Our target was a TOBE domain protein from Bacilli. The site was a stretch of beta strands, offering backbone edges for hydrogen bonding and a hydrophobic surface bordered by charged side chains.

The target sequence was: MRAEIAKLHRRLQTTTIYVTHDQTEAMTMADRIVIMKDGKIQQVGTPQEVYDNPANLFVGSFIGSPAMNFFDVTLQNNRIVDRKNDFSLEVPEGCLKILHSKGYAGKNLKLGIRPEDIHTENTFMEVFPNATINTTVNVSELLGAESQLYCKVGDQEFIAKVSSRDHIKPGAELTVGFDLNKGHFFNPETEITVY

We began with this 89-residue minibinder: MSAAERFISQIEGASPEAQENFRRLLKRLAFKVRLDEDGNPIIIFRNISEEDLWKVYKAVAELYLDAPDGGIPILAFIDAEVDEEELNQ

The predicted pose of the binder on its target:
């Protein structure tokens, strides 16, 4: 009894740090990570916080594989439209309110969306018919239970991670859905996360 | 070579001033600096405050200020409650 109490009293709180270039290792093992660029701290947070809420475009592009896709867009009313008007996507109401409150009505933004948040299933597009893009698939890579689609809309390229149940022929035209509830918006000049 | 020197030596291009600041910080704050099973240096702190952790973040960032672009390092932190006996091994 007394020895066990003394032993419990001798337990200490420790913090161990190490440096790695292996983001998979860091994201799975660490309780907290610090991402640096050019000797400057970019973000400090848990792996989940950094993945879901990147502080800036660099963090969003650096963390995750394949890398986050980025598009130059303009906020027009409740939609974002790319530079050449090759696509238009409805912005979810909650996100739209935040963008307007920060003064981005009619302004340019960078849209970031992770490959896994782009969908090909009909059930997604039935629920979100105003968040779809017609695209051409240049390359399809089967990676076990999933495929990576290398897509093109206008002259812009992006990657989607989709289930492998659908065989998609290179050169095929395909409609995909962007889950903008998982989307990210960045100031195009400062690259700081807006949403 | 000590684990602390191994940590510093793996950072190509670190300035002498950044290295000395880091050594001084480790003397004051680190509980133990050792190698893991793969020979990688790790730094262990005991009951470190958030204020002191930020000093560590900045000191490490300064070591990398002039490092050649070849990779972007991630500082990974593991918080644990351990027996004092394990720390003395």
């Amino acid at each position: 009894m007394r020895a066990e109490i003394a032993k419990l009293h001798r337990r200490l709180q420790t913090t161990t740090i190490y440096v790695t270039h292996d983001q998979t290792e860091a994201m799975t093992m660490a309780d907290r990570i610090v991402i640096m660029k050019d000797g400057k701290i970019q973000q400090v947070g848990t792996p989940q916080e950094v993945y879901d809420n990147p502080a800036n475009l660099f963090v969003g592009s650096f963390i995750g594989s394949p890398a986050m896709n980025f598009f130059d867009v303009t906020l027009q009313n409740n939609r974002i439209v790319d530079r050449k008007n090759d696509f238009s996507l409805e912005v979810p109401e909650g996100c739209l309110k935040i963008l307007h409150s920060k003064g981005y009505a009619g302004k340019n933004l960078k849209l970031g969306i992770r490959p896994e948040d782009i969908h090909t299933e009909n059930t997604f597009m039935e629920v979100f018919p105003n968040a779809t893009i017609n695209t051409t698939v240049n390359v399809s890579e089967l990676l076990g239970a999933e495929s990576q689609l290398y897509c093109k809309v206008g002259d812009q390229e992006f990657i989607a991670k989709v289930s492998s149940r659908d065989h998609i022929k290179p050169g095929a035209e395909l409609t995909v859905g962007f889950d903008l509830n998982k989307g990210h918006f960045f100031n195009p000049e400062t690259e700081i996360t807006v949403y | 070579m000590s684990a602390a020197e191994r940590f510093i030596s793996q950072i190509e291009g670190a300035s002498p001033e950044a290295q000395e600041n880091f050594r001084r910080l480790l003397k004051r704050l680190a509980f133990k600096v050792r190698l893991d099973e793969d020979g990688n240096p790790i730094i262990i702190f005991r009951n470190i405050s958030e204020e002191d952790l930020w000093k560590v973040y900045k000191a490490v960032a300064e070591l990398y200020l002039d490092a050649p672009d070849g990779g972007i390092p991630i500082l990974a932190f593991i918080d644990a409650e351990v027996d004092e006996e394990e720390l003395n091994q």

The binder paired two strands with the target and laid a helix alongside them. Every structure and binding effect here, however believable, was computed rather than measured. Each trial mutated the running best, initially the starting design.

Trial 1 combined p.Ala61Phe with p.Ala76Phe and came out behind in the prediction. On the binder's helix, position 61 kept target Met36 but traded Gly39 for Val34. On the strand, Phe76 kept its backbone bond to target Tyr18 and reached further, to Thr20, Glu25, Ala26, Met29 and Ala30. Binder Val60 and Ile74 each lost some packing, so the rings may have displaced their neighbours.

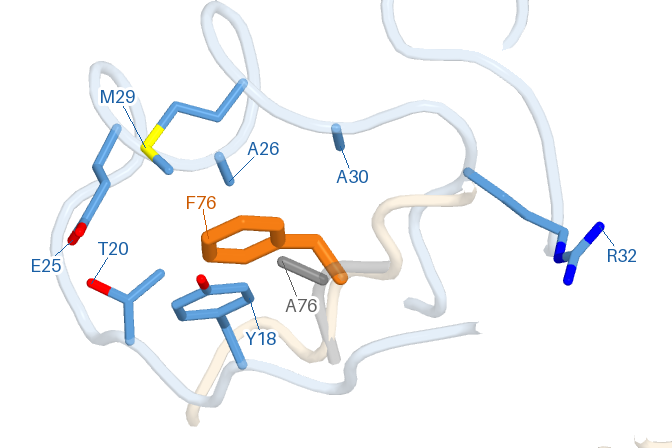
Here is p.Ala76Phe, old side chain gray and new orange, with target residues including Tyr18, Ala26 and Met29 in blue. The close-ups each come from a single predicted structure, whose polar contacts are dashed; the description keeps to bonds found in a majority of the models.

Trial 2, p.Leu53Phe with p.Glu81Gln, fell far behind. The binder's helical Leu53 had only grazed target Thr15 and Arg32, while its strand residue Glu81 had formed a salt bridge with target Arg11. The variant could not be placed reliably, so crowding by the ring and loss of the charge pair remained only possible explanations.

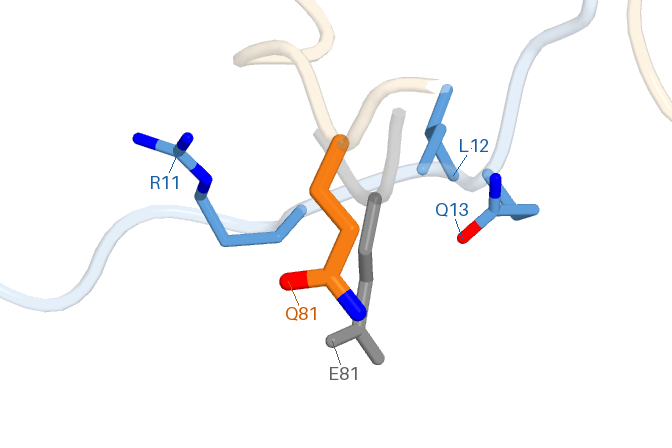
The mutation p.Glu81Gln is shown with target Arg11, Leu12 and Gln13.

In trial 3, p.Ile72Pro and p.Ile78Lys came out ahead. Binder loop position 72 moved from target Phe58 and Phe62 to Met36. Strand position 78 kept its backbone bond to target Thr16, but exchanged packing against Tyr18 for a salt bridge with Asp31 and a hydrogen bond to the Met29 backbone. A long, positive side chain plausibly suited those partners, though neither mutation was tested alone. Both entered the running best.

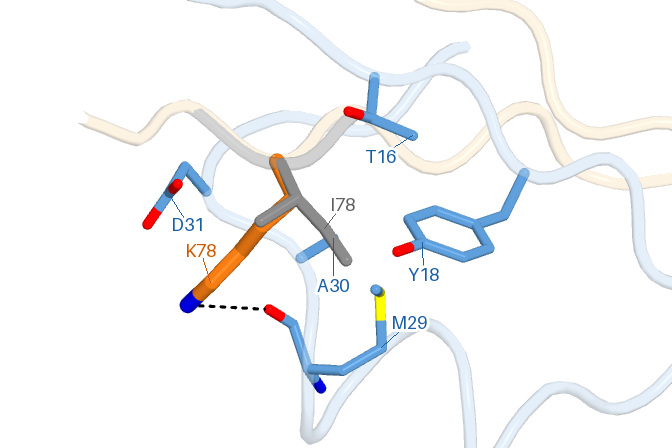
This view shows p.Ile78Lys near target Thr16, Tyr18, Met29 and Asp31.

Trial 4 paired p.Ala61Phe with p.Ala80Glu, and the prediction put it far behind. Binder Phe61 held target Met36 but lost Gly39, while Glu80 preserved the strand's backbone bonds to target Thr14 without finding a partner for its charge. Binder Asn47 also lost its backbone pairing with target Gln13. Either added bulk or an unpaired acid could have been costly.

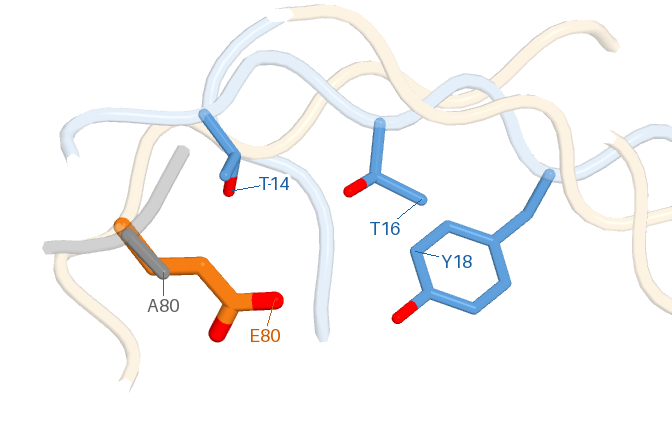
Target Thr14, Thr16 and Tyr18 are drawn around p.Ala80Glu.

With p.Glu50Lys and p.Glu62Lys, trial 5 came out behind. Both mutations reversed charges on the binder's helix. Glu50 had made a salt bridge with target Arg32, whereas Lys50 found no lasting contact, as you might expect of a positive group near arginine. Position 62 merely brushed target Gly39 in either form, making the lost bridge the likelier explanation.

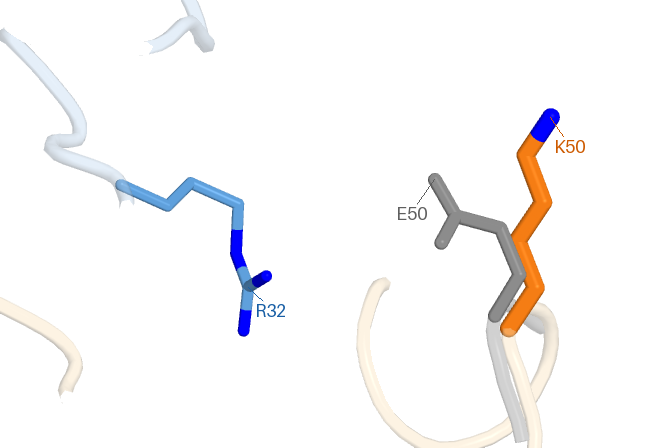
Here p.Glu50Lys appears with target Arg32.

Trial 6 introduced p.Pro73Asp and p.Lys78Ile and also landed behind. In the binder's loop, Pro73 had rested against target Val19, Thr20, His21 and Met36. Aspartate instead made a backbone bond with Met36 and touched Phe62. Restoring binder Ile78 replaced the polar links to target Asp31 and Met29 with packing against Met29. That fitted a useful role for lysine, although the loop mutation could equally have mattered.

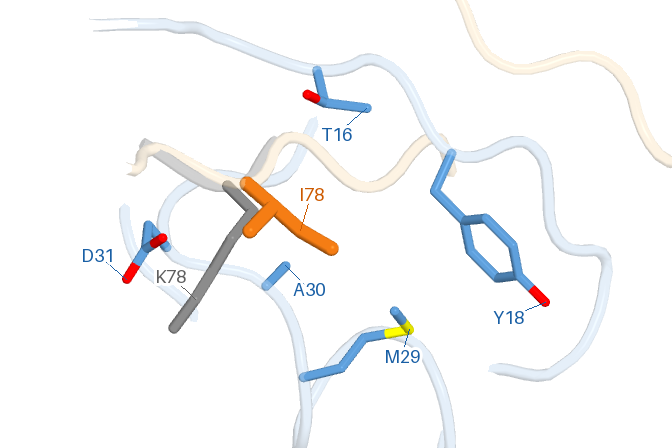
The mutation p.Lys78Ile is drawn beside target Thr16, Met29 and Asp31.

Next, p.Ile74Phe and p.Ala80Asn left trial 7 behind in the prediction. On the binder's strand, Ile74 had nestled among target Gln23, Ala26, Ile33, Ile35 and Phe62. The ring added neighbours including His21 and Ile63 but lost Ile33, while binder Asn80 gained a hydrogen bond to target Thr16. Meanwhile, binder Trp54 and Ala61 lost packing, so gains along the strand may have come at the helix's expense.

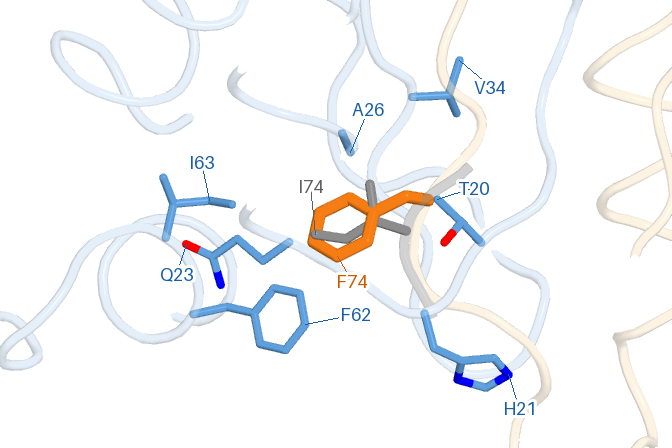
This close-up shows p.Ile74Phe among target His21, Gln23, Ala26, Phe62 and Ile63.

Trial 8 carried p.Phe7Ile and p.Glu84Arg and finished behind. In the binder's first helix, Phe7 had touched target Val19, a contact the smaller isoleucine did not sustain. Near the other end of the binder, Arg84 kept target Leu12 but lost the backbone bond to Arg10. Bringing two arginines together may have unsettled that pairing.

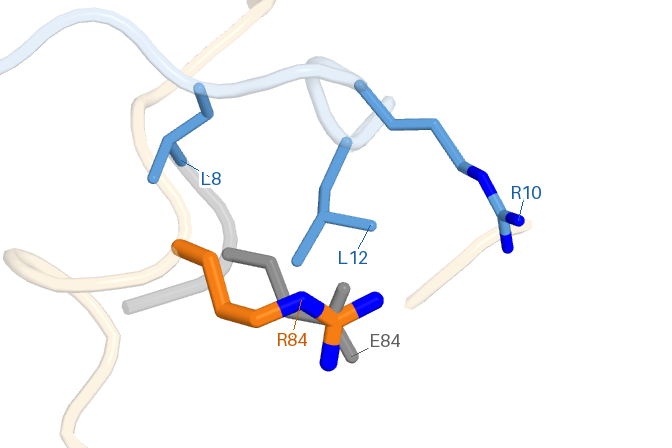
Target Leu8, Arg10 and Leu12 accompany p.Glu84Arg.

Trial 9 carried p.Val60Leu and p.Leu65Lys and came out ahead. The binder's helical Leu60 lightly touched target Ile17 as well as Met36, and loop residue Lys65 lay against target Asp38 and Gly39, as leucine had. A positive charge near Asp38 may have helped, but these modest changes explained little.

Elsewhere, binder Pro41 gained a backbone bond with target Val19, and binder Leu53 packed against target Thr15 and Ile17. Binder Ile74 switched its backbone pairing from target Thr20 to Val34, suggesting that its strand had slipped by one residue. Both mutations were carried forward.

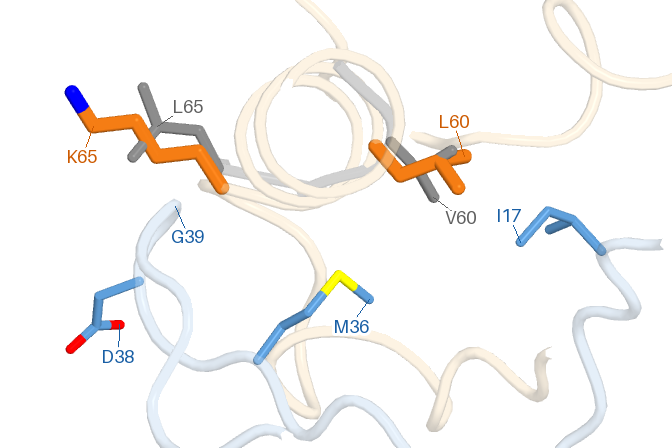
Both p.Leu65Lys and p.Val60Leu are shown with target Ile17, Met36, Asp38 and Gly39.

In trial 10, p.Phe31Leu with p.Tyr57Arg came out behind. Binder loop position 31 had no persistent contact before or after. On the helix, Tyr57 had hydrogen-bonded to target Arg32 and packed against Val34. Arginine still reached Val34, and also Val44, but brought a positive charge close to Arg32. The binder shifted and its Pro41 lost the bond to target Val19, plausibly through that repulsion.

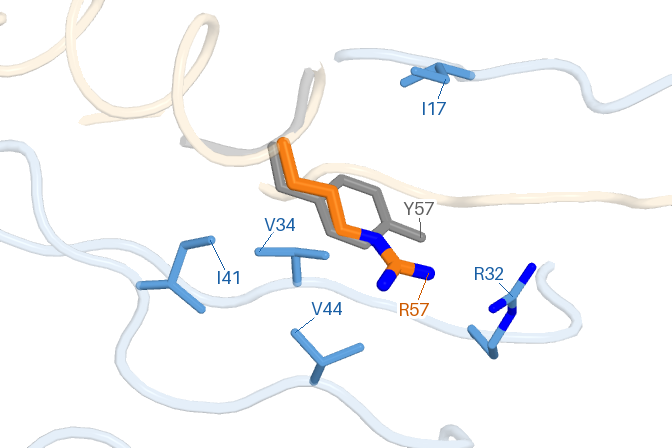
Here is p.Tyr57Arg with target Arg32, Val34, Ile41 and Val44.

Trial 11, p.Ile42Pro with p.Pro72Ile, came out about level, leaving the running best unchanged. On the binder's strand, Pro42 kept target Tyr18 and added Thr16. In the loop, position 72 left target Val19, Thr20 and His21 for Met36, while binder Pro73 took over Val19 and His21. One residue apparently covered for its neighbour.

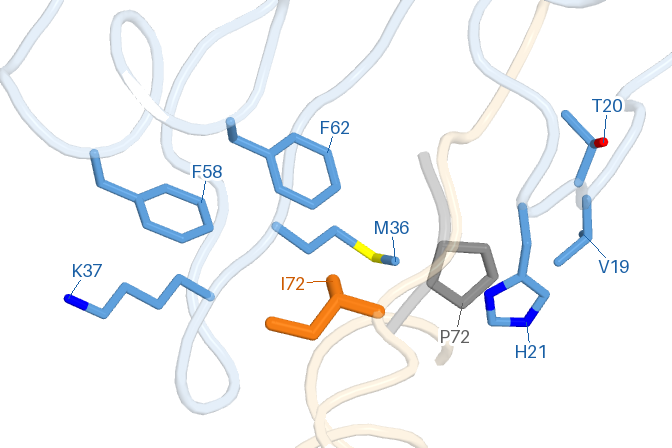
The mutation p.Pro72Ile appears with target Val19, Thr20, His21 and Met36.

For trial 12, p.Gly70Val and p.Ile74Trp produced roughly a tie, and neither was kept. Binder loop position 70 lost its faint contact with target Met36 and Lys37. The pose shifted, and binder Trp74 paired with the backbone of target Thr20, spreading its ring across Gln23, Ala26, Ile33, Phe62 and their neighbours. Losses elsewhere, including binder Glu50's salt bridge to target Arg32, may have offset that packing.

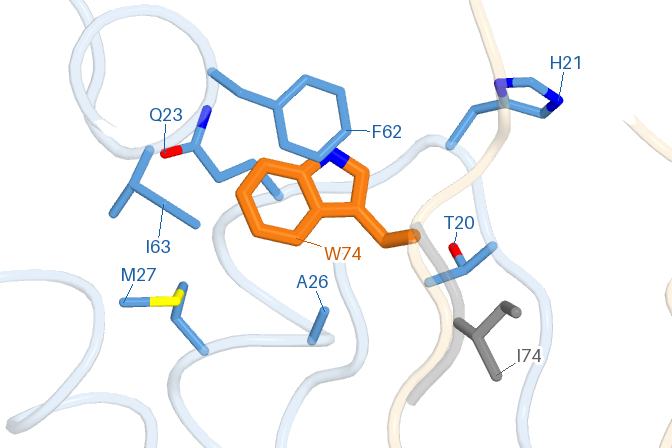
With the old binder laid onto the new pose, p.Ile74Trp is shown near target Thr20, Gln23, Ala26 and Phe62.

Trial 13 brought in p.Glu50Asp and p.Leu75Ser and ended far behind. Binder Glu50 had paired with target Arg32, and binder Leu75 had packed among target Tyr18, Thr20, Ala26, Ala30 and Ile33. No dependable arrangement emerged for the variant. Aspartate kept the charge with less reach, while serine stripped hydrophobic bulk from the middle of the strand. The latter seemed the harsher change, but their effects could not be separated.

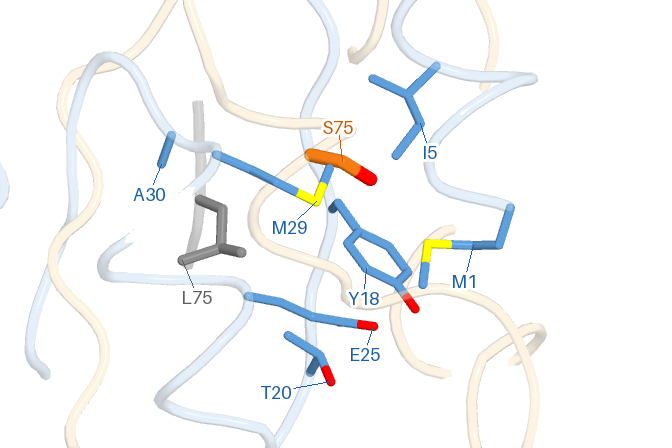
With the variant laid onto the earlier design's pose, p.Leu75Ser is shown near target Tyr18, Thr20, Met29 and Ala30.

Trial 14 tested p.Phe45Met with p.Leu75Val and drew about level, so the running best stood. Binder Met45 preserved the strand's backbone bond to target Thr15 and its packing against Ile17. Binder Val75 switched its pairing from target Tyr18 to Val34 and touched Met36. Together, at least, these hydrophobic replacements appeared tolerable.

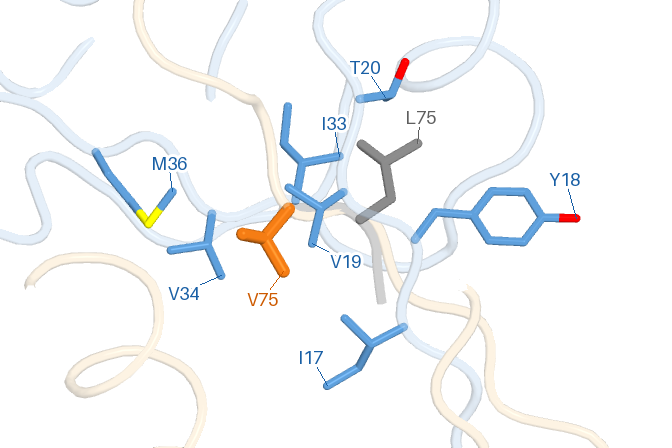
Target Tyr18, Val34 and Met36 are among the residues drawn around p.Leu75Val.

In trial 15, p.Pro72Ile and p.Phe77Val came out ahead in the prediction. Binder position 72 again left target Val19, Thr20 and His21 for Met36. Binder Phe77 had paired with target Thr16 and leaned on Met29 and Ala30, whereas valine made backbone bonds with Asp31 and Arg32 and packed against Arg32. The strand had thus regained its starting alignment.

Valine's preference for strands may have helped. Since p.Pro72Ile had earlier been part of a tie, valine was the likelier contributor, though it was never isolated. Both joined the running best.

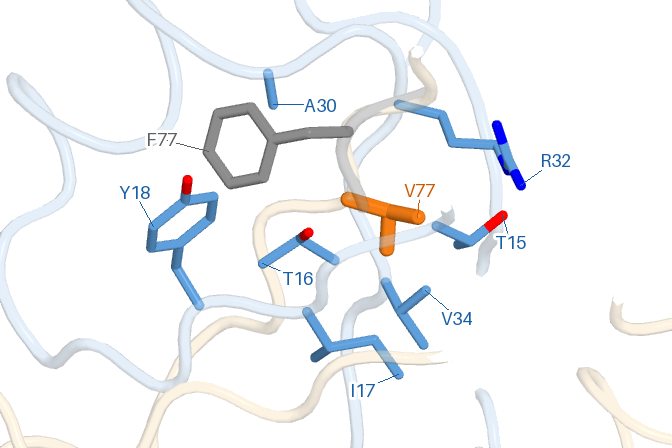
This view shows p.Phe77Val with target Thr16, Ala30, Arg32 and Val34.

Trial 16 combined p.Ala61Tyr with p.Glu81Gln and fell behind. Binder Tyr61 added a hydrogen bond to the backbone of target Gly39 but lost Lys40, and binder Lys65 came away from target Asp38 and Gly39. Binder Gln81 lost the salt bridge to target Arg11, leaving only glancing contacts. Crowding at the helix and the missing charge were both reasonable suspects.

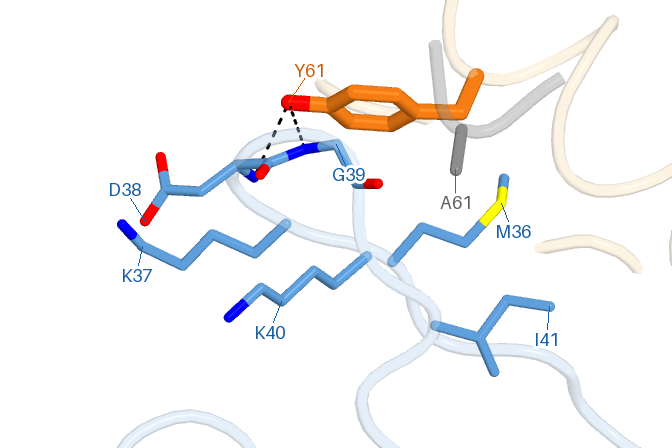
Here p.Ala61Tyr appears beside target Met36, Asp38, Gly39 and Lys40.

The overall best was therefore the design from trial 15, which came out far ahead of the start in the prediction. It carried p.Val60Leu, p.Leu65Lys, p.Phe77Val and p.Ile78Lys, with position 72 back at isoleucine.

Its sequence was: MSAAERFISQIEGASPEAQENFRRLLKRLAFKVRLDEDGNPIIIFRNISEEDLWKVYKALAELYKDAPDGGIPILAVKDAEVDEEELNQ

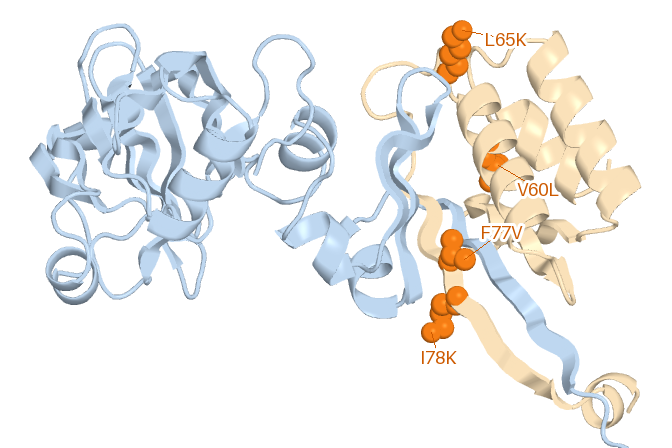
The whole final complex shows the target in pale blue and the binder in pale orange, with side chains that differ from the start as orange spheres.

So what did this target want? The predictions favored extensive backbone pairing, through binder Pro41, Ile43, Phe45 and Asn47 and the strand from Ile74 to Val82. They favored hydrophobic side chains at binder positions 45, 74 and 75, with some latitude in size, beside a loop proline at 73 and a compact valine at 77. On the helix, Trp54, Tyr57 and Leu60 covered the target's patch of Ile17, Val34, Ile41 and Val44.

Around that core, the favored designs placed binder Glu81 by target Arg11 and binder Glu84 by target Arg10, kept an acid at binder position 50, and directed binder Lys78 and Lys65 toward the target's Met29 backbone and Asp38, respectively.

Because mutations came in pairs, the warnings were tentative. The predictions went against variants with aromatic rings at binder position 61, larger polar residues at 80, serine at 75, glutamine at 81, or positive charges at 50, 57 or 84. They favored keeping Ala61 and Ala80 small, with hydrophobic side chains at the centre and complementary charges at the rim.